# Designing a nanobody against a VOC family protein

The target is a VOC family protein from Stappiaceae, possibly a single domain of it: MTSAIRLRLDTLEIPVSDLQTSRNWYQTVFGVRTSSSDENHCQMAAEENDGPGVKFLLVQTESGQSLGFKNSSTDVDHSFADMEVDDLDGFYAALKDKGIKVPDLEEPKYDWAPKGFALQDPDGNRFGIFSFRKD

The starting binder is a nanobody, with residues numbered sequentially along each chain: QVQLQESGGGLVQPGGSLRLSCTASESHFRIDMSGWYRQISGKERELVARIIVGRGTTDYSDSVKGRFTITRDNTKNTVYLQMNSLKRGDTAVYYCNAGIWTSGKAWEIWGQGTQVTVSS

The predicted pose of the binder on its target:
Amino acid sequence: MTSAIRLRLDTLEIPVSDLQTSRNWYQTVFGVRTSSSDENHCQMAAEENDGPGVKFLLVQTESGQSLGFKNSSTDVDHSFADMEVDDLDGFYAALKDKGIKVPDLEEPKYDWAPKGFALQDPDGNRFGIFSFRKD
Amino acid sequence: QVQLQESGGGLVQPGGSLRLSCTASESHFRIDMSGWYRQISGKERELVARIIVGRGTTDYSDSVKGRFTITRDNTKNTVYLQMNSLKRGDTAVYYCNAGIWTSGKAWEIWGQGTQVTVSS
């Protein structure tokens, strides 16, 4: 048994172009609420047992930057973070019902593959959302 | 591009053992499945063993259960197939494969194969 140094992801710092627009999007999508803010920053978190278990620090910047990248070797768009949800179909349906832009949801091609989709915030910050299939 | 490199194949007597290794040359992808398949001459490629990360399950074909063991070393991005009690019928080209998942997309990649020959 190893008692190594314990690290935990605490806060994702997210570049946004319009703090109020993104605050609303993150609240709608992830169920987080503002815990503190100033003119150019908004920290958002869920209640202890709800939501993603990580905080978001929305940082307003006028550069138009976003998280995620295209892999030049494969031409695949990568998310900067993949987030697991217990009920993918329920989460997806809730986002559509709330008017959040989402891609078409496809059945997994392979029996080992989780079900999932790519999710972009208003600035193009890219998340992967998935559920493992229980079969 | 990600490449899978197999090693450890060769000639072995019946009852002998071999350990195959498979290493991704560029491990910049999330790998959700790691597996070994084989192609016996004149037959279709068939599953030997695989690890499905999300389910935490390990699948073995009936023909190798109890004799072969698949393991994964996440620190080396390497998958092993320990083959014990080898039989002449295990003679085949063994292929490593991996299932990659990124942002709602999944695909498989394959190694070039390594020959295992069980012969006296």

All structures and binding outcomes here are computed predictions, not laboratory measurements.

## Step 1: G104->L

Problem: Binder G104, in CDR3, only grazes target G116 and F117. Should G104->L be considered a gain-of-binding variant over the starting design, our first reference?

Solution: Yes, it is predicted to gain binding, and it becomes the reference. L104 lies against target G116, F117, A118 and G128. The binder shifts and gives up some contacts, including one between its R30 and target F130. Leucine probably pays for this by covering a nonpolar strand surface that glycine leaves bare.

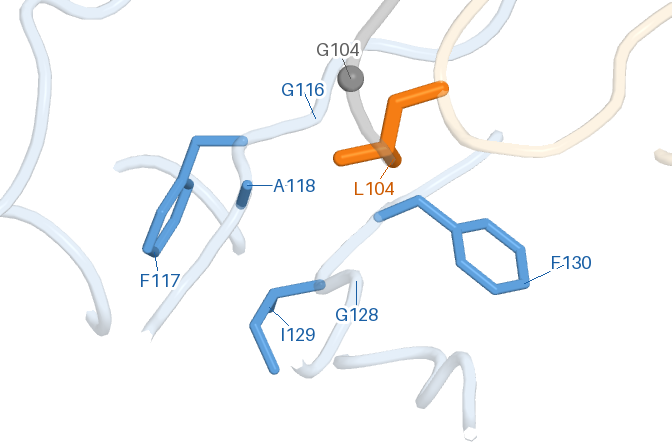
G104->L beside target G116, F117, A118 and G128, with the old side chain gray, the new one orange and the target's residues blue. Here and below, any dashes link polar atoms that lie close in one sampled model; some don't hold up in repeat predictions, and the text doesn't count them.

## Step 2: I52->L, G54->E, G99->S

Problem: In the binder's CDR2, I52 rests on target W112 and G54 skims target F132. In CDR3, G99 just reaches W112. How do I52->L, G54->E and G99->S together change predicted affinity?

Solution: They probably lower it greatly, so the reference stays. No reliable pose emerges, which leaves no contacts to interpret and no way to single out one change.

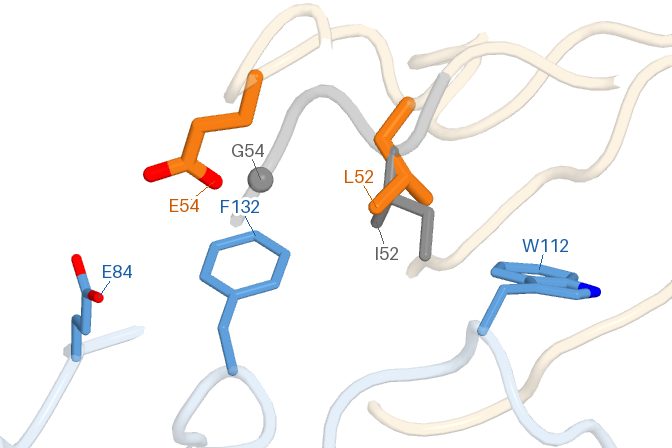
I52->L and G54->E with target E84, W112 and F132.

## Step 3: R30->G, T57->R, S103->A

Problem: Binder R30 (CDR1) and T57 (CDR2) have no consistent target contact, while S103 (CDR3) hydrogen-bonds to target H78. What happens to affinity when R30->G, T57->R and S103->A are introduced?

Solution: Predicted affinity rises, and all three changes enter the reference. R57 hydrogen-bonds to the backbone of target R133, G30 stays out of contact, and A103 only brushes target H78 and D82. Binder R55 also gains a salt bridge with target E84. These new polar contacts may outweigh those lost, but the credit cannot be divided among the changes.

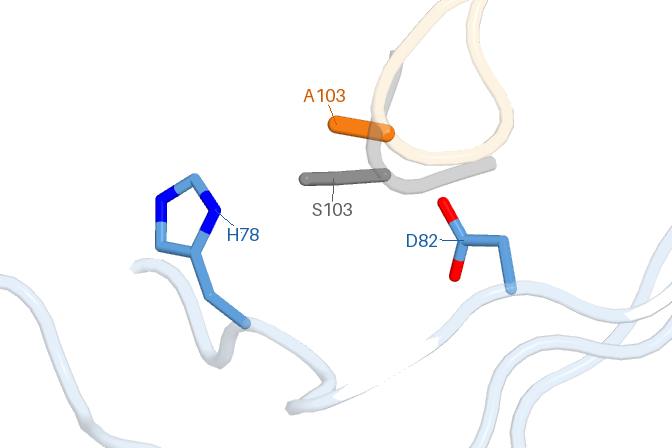
S103->A with target H78 and D82.

## Step 4: L104->I, E108->R

Problem: In CDR3, binder L104 covers target F117, A118, G128 and F130, while E108 touches target Y110 and W112 and hydrogen-bonds to the latter. Do L104->I and E108->R leave binding better or worse than in the reference?

Solution: Worse, by prediction, and neither is kept. The pose moves, and I104 retains only F117 and A118. R108 still meets both aromatic rings but loses the hydrogen bond. Isoleucine's earlier branch may fit the strands less well, and arginine cannot accept a hydrogen bond as glutamate does. Either could account for the loss.

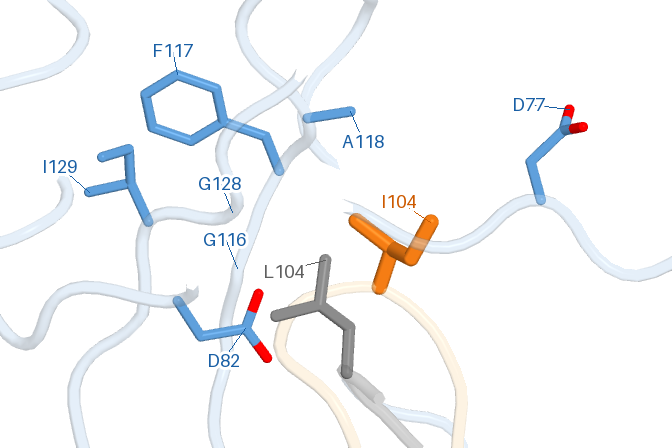
L104->I with target residues including G116, F117, A118 and G128.

## Step 5: G54->R

Problem: Binder G54 now makes no lasting contact. Does the G54->R variant bind the target more tightly than the reference does?

Solution: No, it is predicted to bind about as tightly, and the reference stands. R54 leans on target F132, but binder R50 loses its contact with target W112, and binder R57 loses its backbone hydrogen bond. The gain and losses may simply cancel.

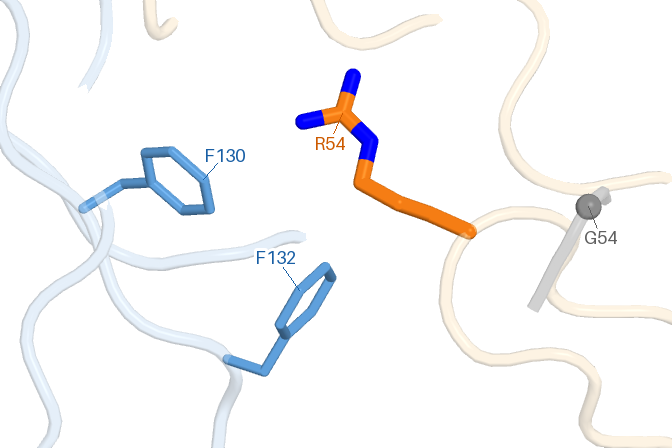
G54->R with target F130 and F132, the old binder laid onto the new pose.

## Step 6: R55->G, W101->Q

Problem: Binder R55 (CDR2) touches target F132 and pairs with target E84. Binder W101 (CDR3) sits on target P114, G116 and F130. Should R55->G with W101->Q be considered a gain-of-binding variant?

Solution: No, it is predicted to lose a great deal of binding and is discarded. The model finds no trustworthy pose. Removing a positive charge and a broad aromatic ring at once plausibly takes away two anchors, though their separate costs are unknown.

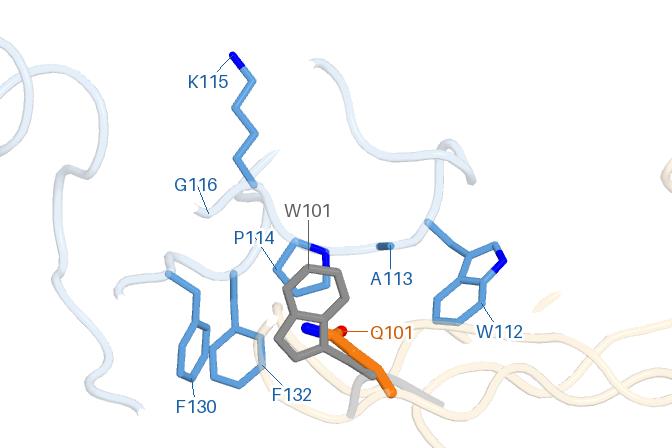
W101->Q with target residues including P114, G116, F130 and F132.

## Step 7: M33->F, G99->T, I100->F

Problem: Binder M33 (CDR1) presses against target W112, which binder G99 and I100 (CDR3) only skim. How do M33->F, G99->T and I100->F change predicted affinity?

Solution: They probably lower it sharply, and the reference is unchanged. The binder has no dependable placement. Three larger side chains around one tryptophan may crowd it or distort the binder's loops, but no contacts are available to confirm this.

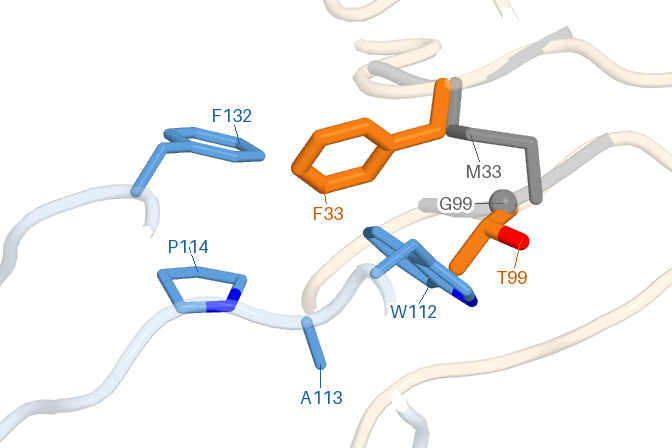
M33->F and G99->T with target W112, A113, P114 and F132, the variant laid onto the earlier design's pose.

## Step 8: R55->V, W101->R, E108->T

Problem: Binder R55 pairs with target E84, W101 covers target P114, G116 and F130, and E108 holds target Y110 and W112. What happens to affinity with R55->V, W101->R and E108->T?

Solution: Predicted affinity falls steeply, so none is retained. V55 touches target K134 and cannot form a salt bridge. R101 meets target W112, P114 and F132 but leaves F130, and T108 keeps only Y110. Lost charge pairing, aromatic packing and hydrogen bonding could all contribute.

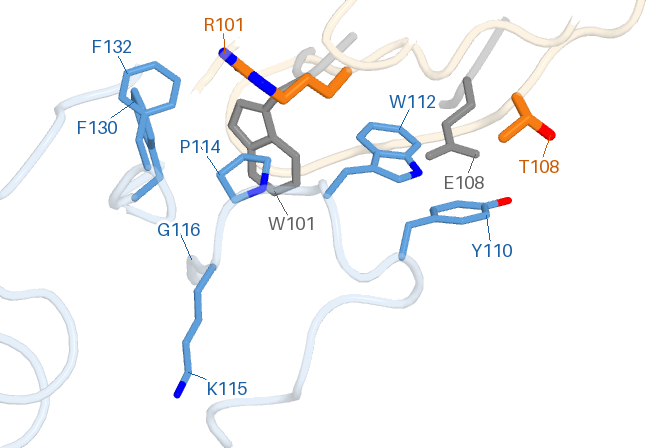
W101->R and E108->T with target residues including Y110, W112, P114, F130 and F132.

## Step 9: M33->R, R50->K

Problem: Binder M33 and R50 (CDR2) both touch target W112, and R50 forms a salt bridge with target D111. Do M33->R and R50->K leave binding better or worse?

Solution: Much worse, in the prediction, and the reference stays. R33 still touches W112, but K50 loses both partners and only grazes target D135. Lysine keeps the charge yet may lack the reach and flat tip that suit D111 and W112. Placing a charge at position 33 may also cost something.

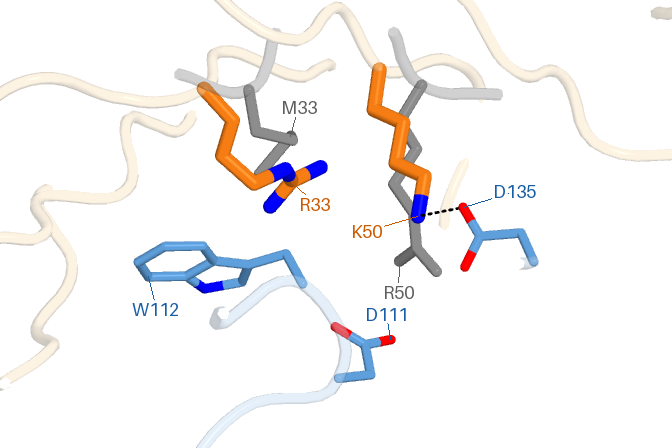
R50->K and M33->R with target D111, W112 and D135.

## Step 10: R55->D

Problem: Binder R55 lies against target F132 and pairs with target E84. Does the R55->D variant bind more tightly than the reference?

Solution: No, it is predicted to bind less tightly and is dropped. D55 has no stable contact with the target. This single change shows that the position matters, probably because a short, negative side chain can neither reach F132 nor pair with an acidic neighbour.

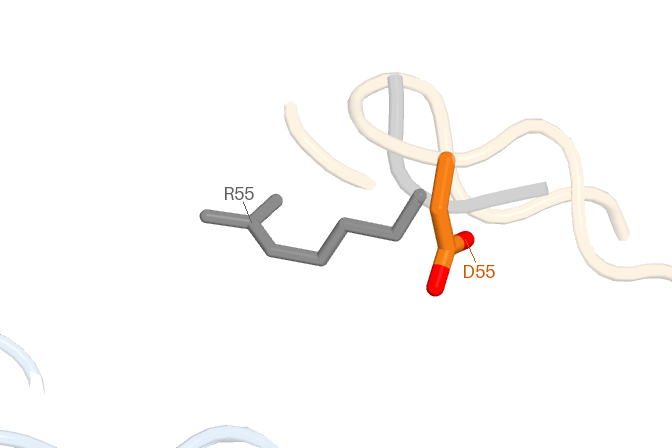
R55->D, the old binder laid onto the new pose, with no target residue close enough to draw.

## Step 11: G30->N, W101->Y

Problem: Binder G30 makes no regular contact, and W101 rests on target P114, G116 and F130. Should G30->N with W101->Y be considered a gain-of-binding variant?

Solution: No, it loses predicted binding, and the reference holds. N30 finds no partner, while Y101 keeps P114 and F130 but lets go of G116. Binder I52 gains target W112, and binder R57 loses its backbone hydrogen bond. These small differences do not reveal which change is responsible.

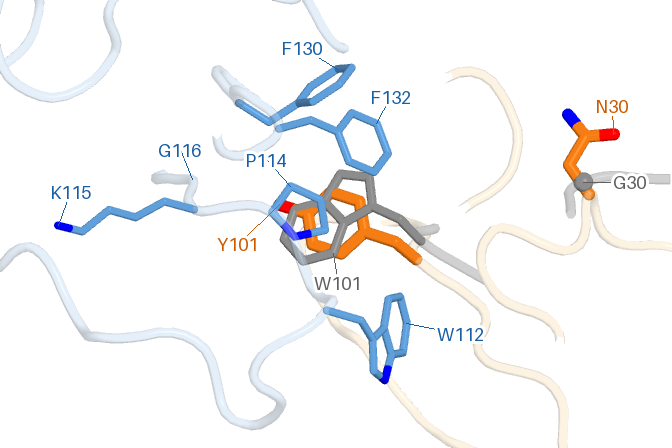
W101->Y and G30->N with target residues including P114, G116 and F130.

## Step 12: I52->G, L104->F, E108->S

Problem: Binder I52 touches target F132, L104 spans target F117, A118, G128 and F130, and E108 engages target Y110 and W112. How do I52->G, L104->F and E108->S change predicted affinity?

Solution: They probably lower it greatly, and all are set aside. G52 loses contact, F104 gains target G116 but loses A118 and F130, and S108 retains only Y110. Thinner packing around the target's aromatic residues is a likely cause, though no single change can be blamed.

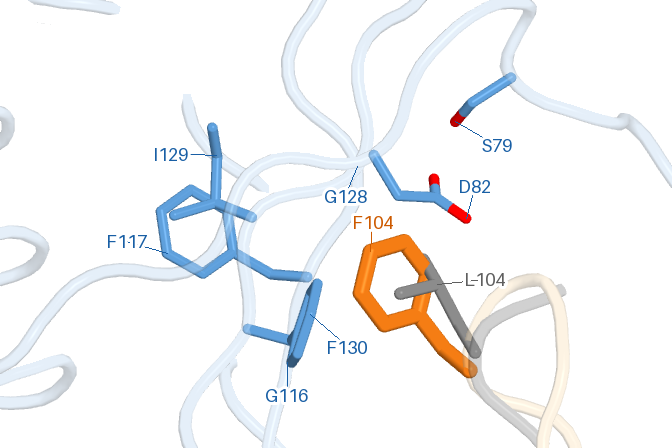
L104->F with target residues including G116, F117, G128 and F130.

## Step 13: G54->R, W101->Y

Problem: Binder G54 is without a steady partner, and W101 lies on target P114, G116 and F130. What happens to affinity when G54->R and W101->Y are introduced together?

Solution: Predicted affinity rises, and this becomes the reference. R54 meets target F132, while Y101 touches target W112, P114, F130 and F132. Binder R55 trades its salt bridge with target E84 for one with D135, and it hydrogen-bonds to the backbone of target W112 and A113.

G54->R alone is neutral, and W101->Y does worse alongside G30->N, so the benefit seems to depend on context. With R54 present, the smaller ring may let CDR2 settle more snugly against the target's loops.

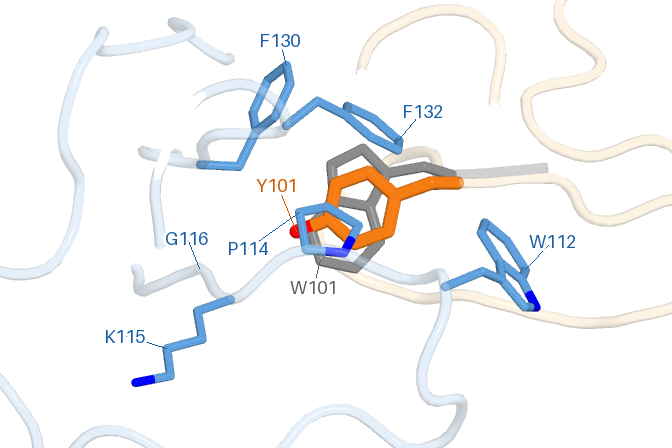
W101->Y with target residues including W112, P114, F130 and F132.

## Step 14: R55->Q

Problem: Binder R55 now hydrogen-bonds to the backbone of target W112, A113 and F132, lies against F132 and pairs with target D135. Does R55->Q leave binding better or worse?

Solution: Worse, as modelled, so arginine stays. Q55 preserves the packing and hydrogen bond with F132 but loses the other two hydrogen bonds and the salt bridge. Shorter and uncharged, glutamine apparently cannot serve so many partners at once.

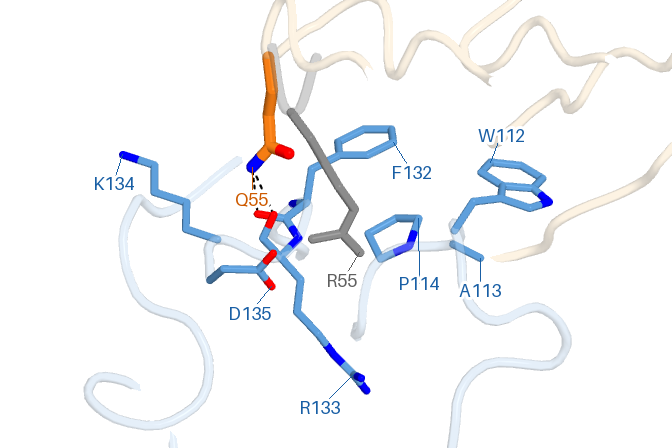
R55->Q with target residues including W112, A113, F132 and D135.

## Step 15: I52->L, R55->Q

Problem: Binder I52 touches target W112 and F132, beside the hydrogen bonds and salt bridge of R55. Does the variant with I52->L and R55->Q bind more tightly than the reference?

Solution: No, it is predicted to bind far less tightly and is not kept. L52 only brushes W112, and Q55 touches F132 without a hydrogen bond. The drop exceeds that of R55->Q alone, suggesting that isoleucine's branching fits these two rings better than leucine's.

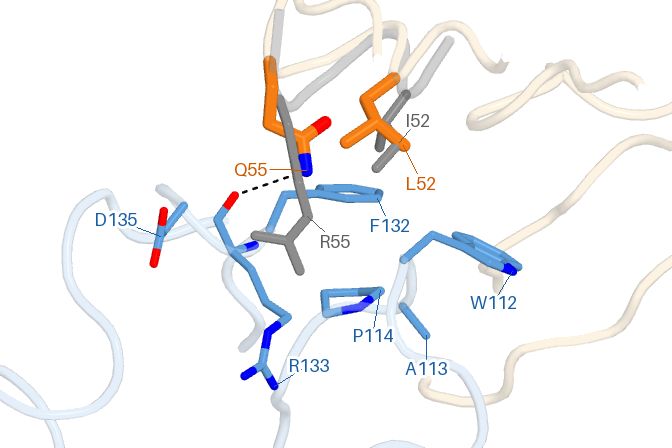
R55->Q and I52->L with target residues including W112, F132 and D135.

## Step 16: T102->I

Problem: Binder T102, in CDR3, has no persistent target contact. Should T102->I be considered a gain-of-binding variant?

Solution: No, it is predicted to lose binding, and the reference remains. I102 finds no partner either. Binder R57 gains contacts with target R133 and D135, but binder D32 leaves target F132, and binder R55 loses its hydrogen bonds to target W112 and A113. The effect looks indirect, perhaps through the shape of CDR3.

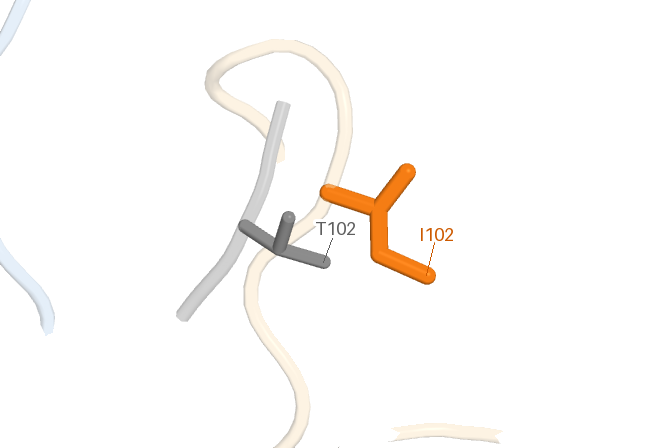
T102->I, with no target residue close enough to draw.

## What the target wants from a binder

The best design comes from step 13 and carries R30->G, G54->R, T57->R, W101->Y, S103->A and G104->L: QVQLQESGGGLVQPGGSLRLSCTASESHFGIDMSGWYRQISGKERELVARIIVRRGRTDYSDSVKGRFTITRDNTKNTVYLQMNSLKRGDTAVYYCNAGIYTALKAWEIWGQGTQVTVSS

It is predicted to bind far better than the starting design, although its modelled interface is only moderately certain.

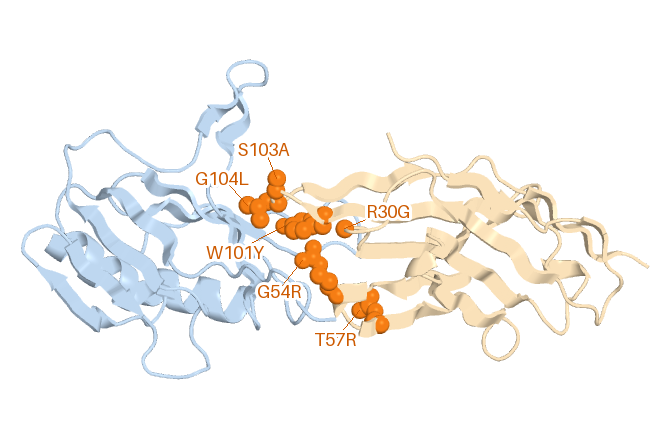
The whole final complex, target pale blue and binder pale orange, with the side chains that differ from the start as orange spheres.

The predictions favor close packing around the target's exposed aromatic residues. Binder L104 covers the strand surface at target F117, A118, G128 and F130. An aromatic ring at binder position 101, best as tyrosine alongside R54, spans target W112, P114, F130 and F132. Binder M33 and A106 also meet W112, and I52 bridges it to F132.

They also favor long charged side chains with specific partners. Binder R55 has the clearest support, joining the target's backbone and D135. Binder R50 pairs with target D111, and binder E108 hydrogen-bonds to target W112, although both are changed only in combinations.

The predictions disfavor shortening, neutralizing or reversing the charge of binder R55, and placing isoleucine at binder position 102. Combinations that remove the ring at 101 or add bulk around target W112 also fare badly. Even similar residues, such as leucine for binder I52, need not be interchangeable here.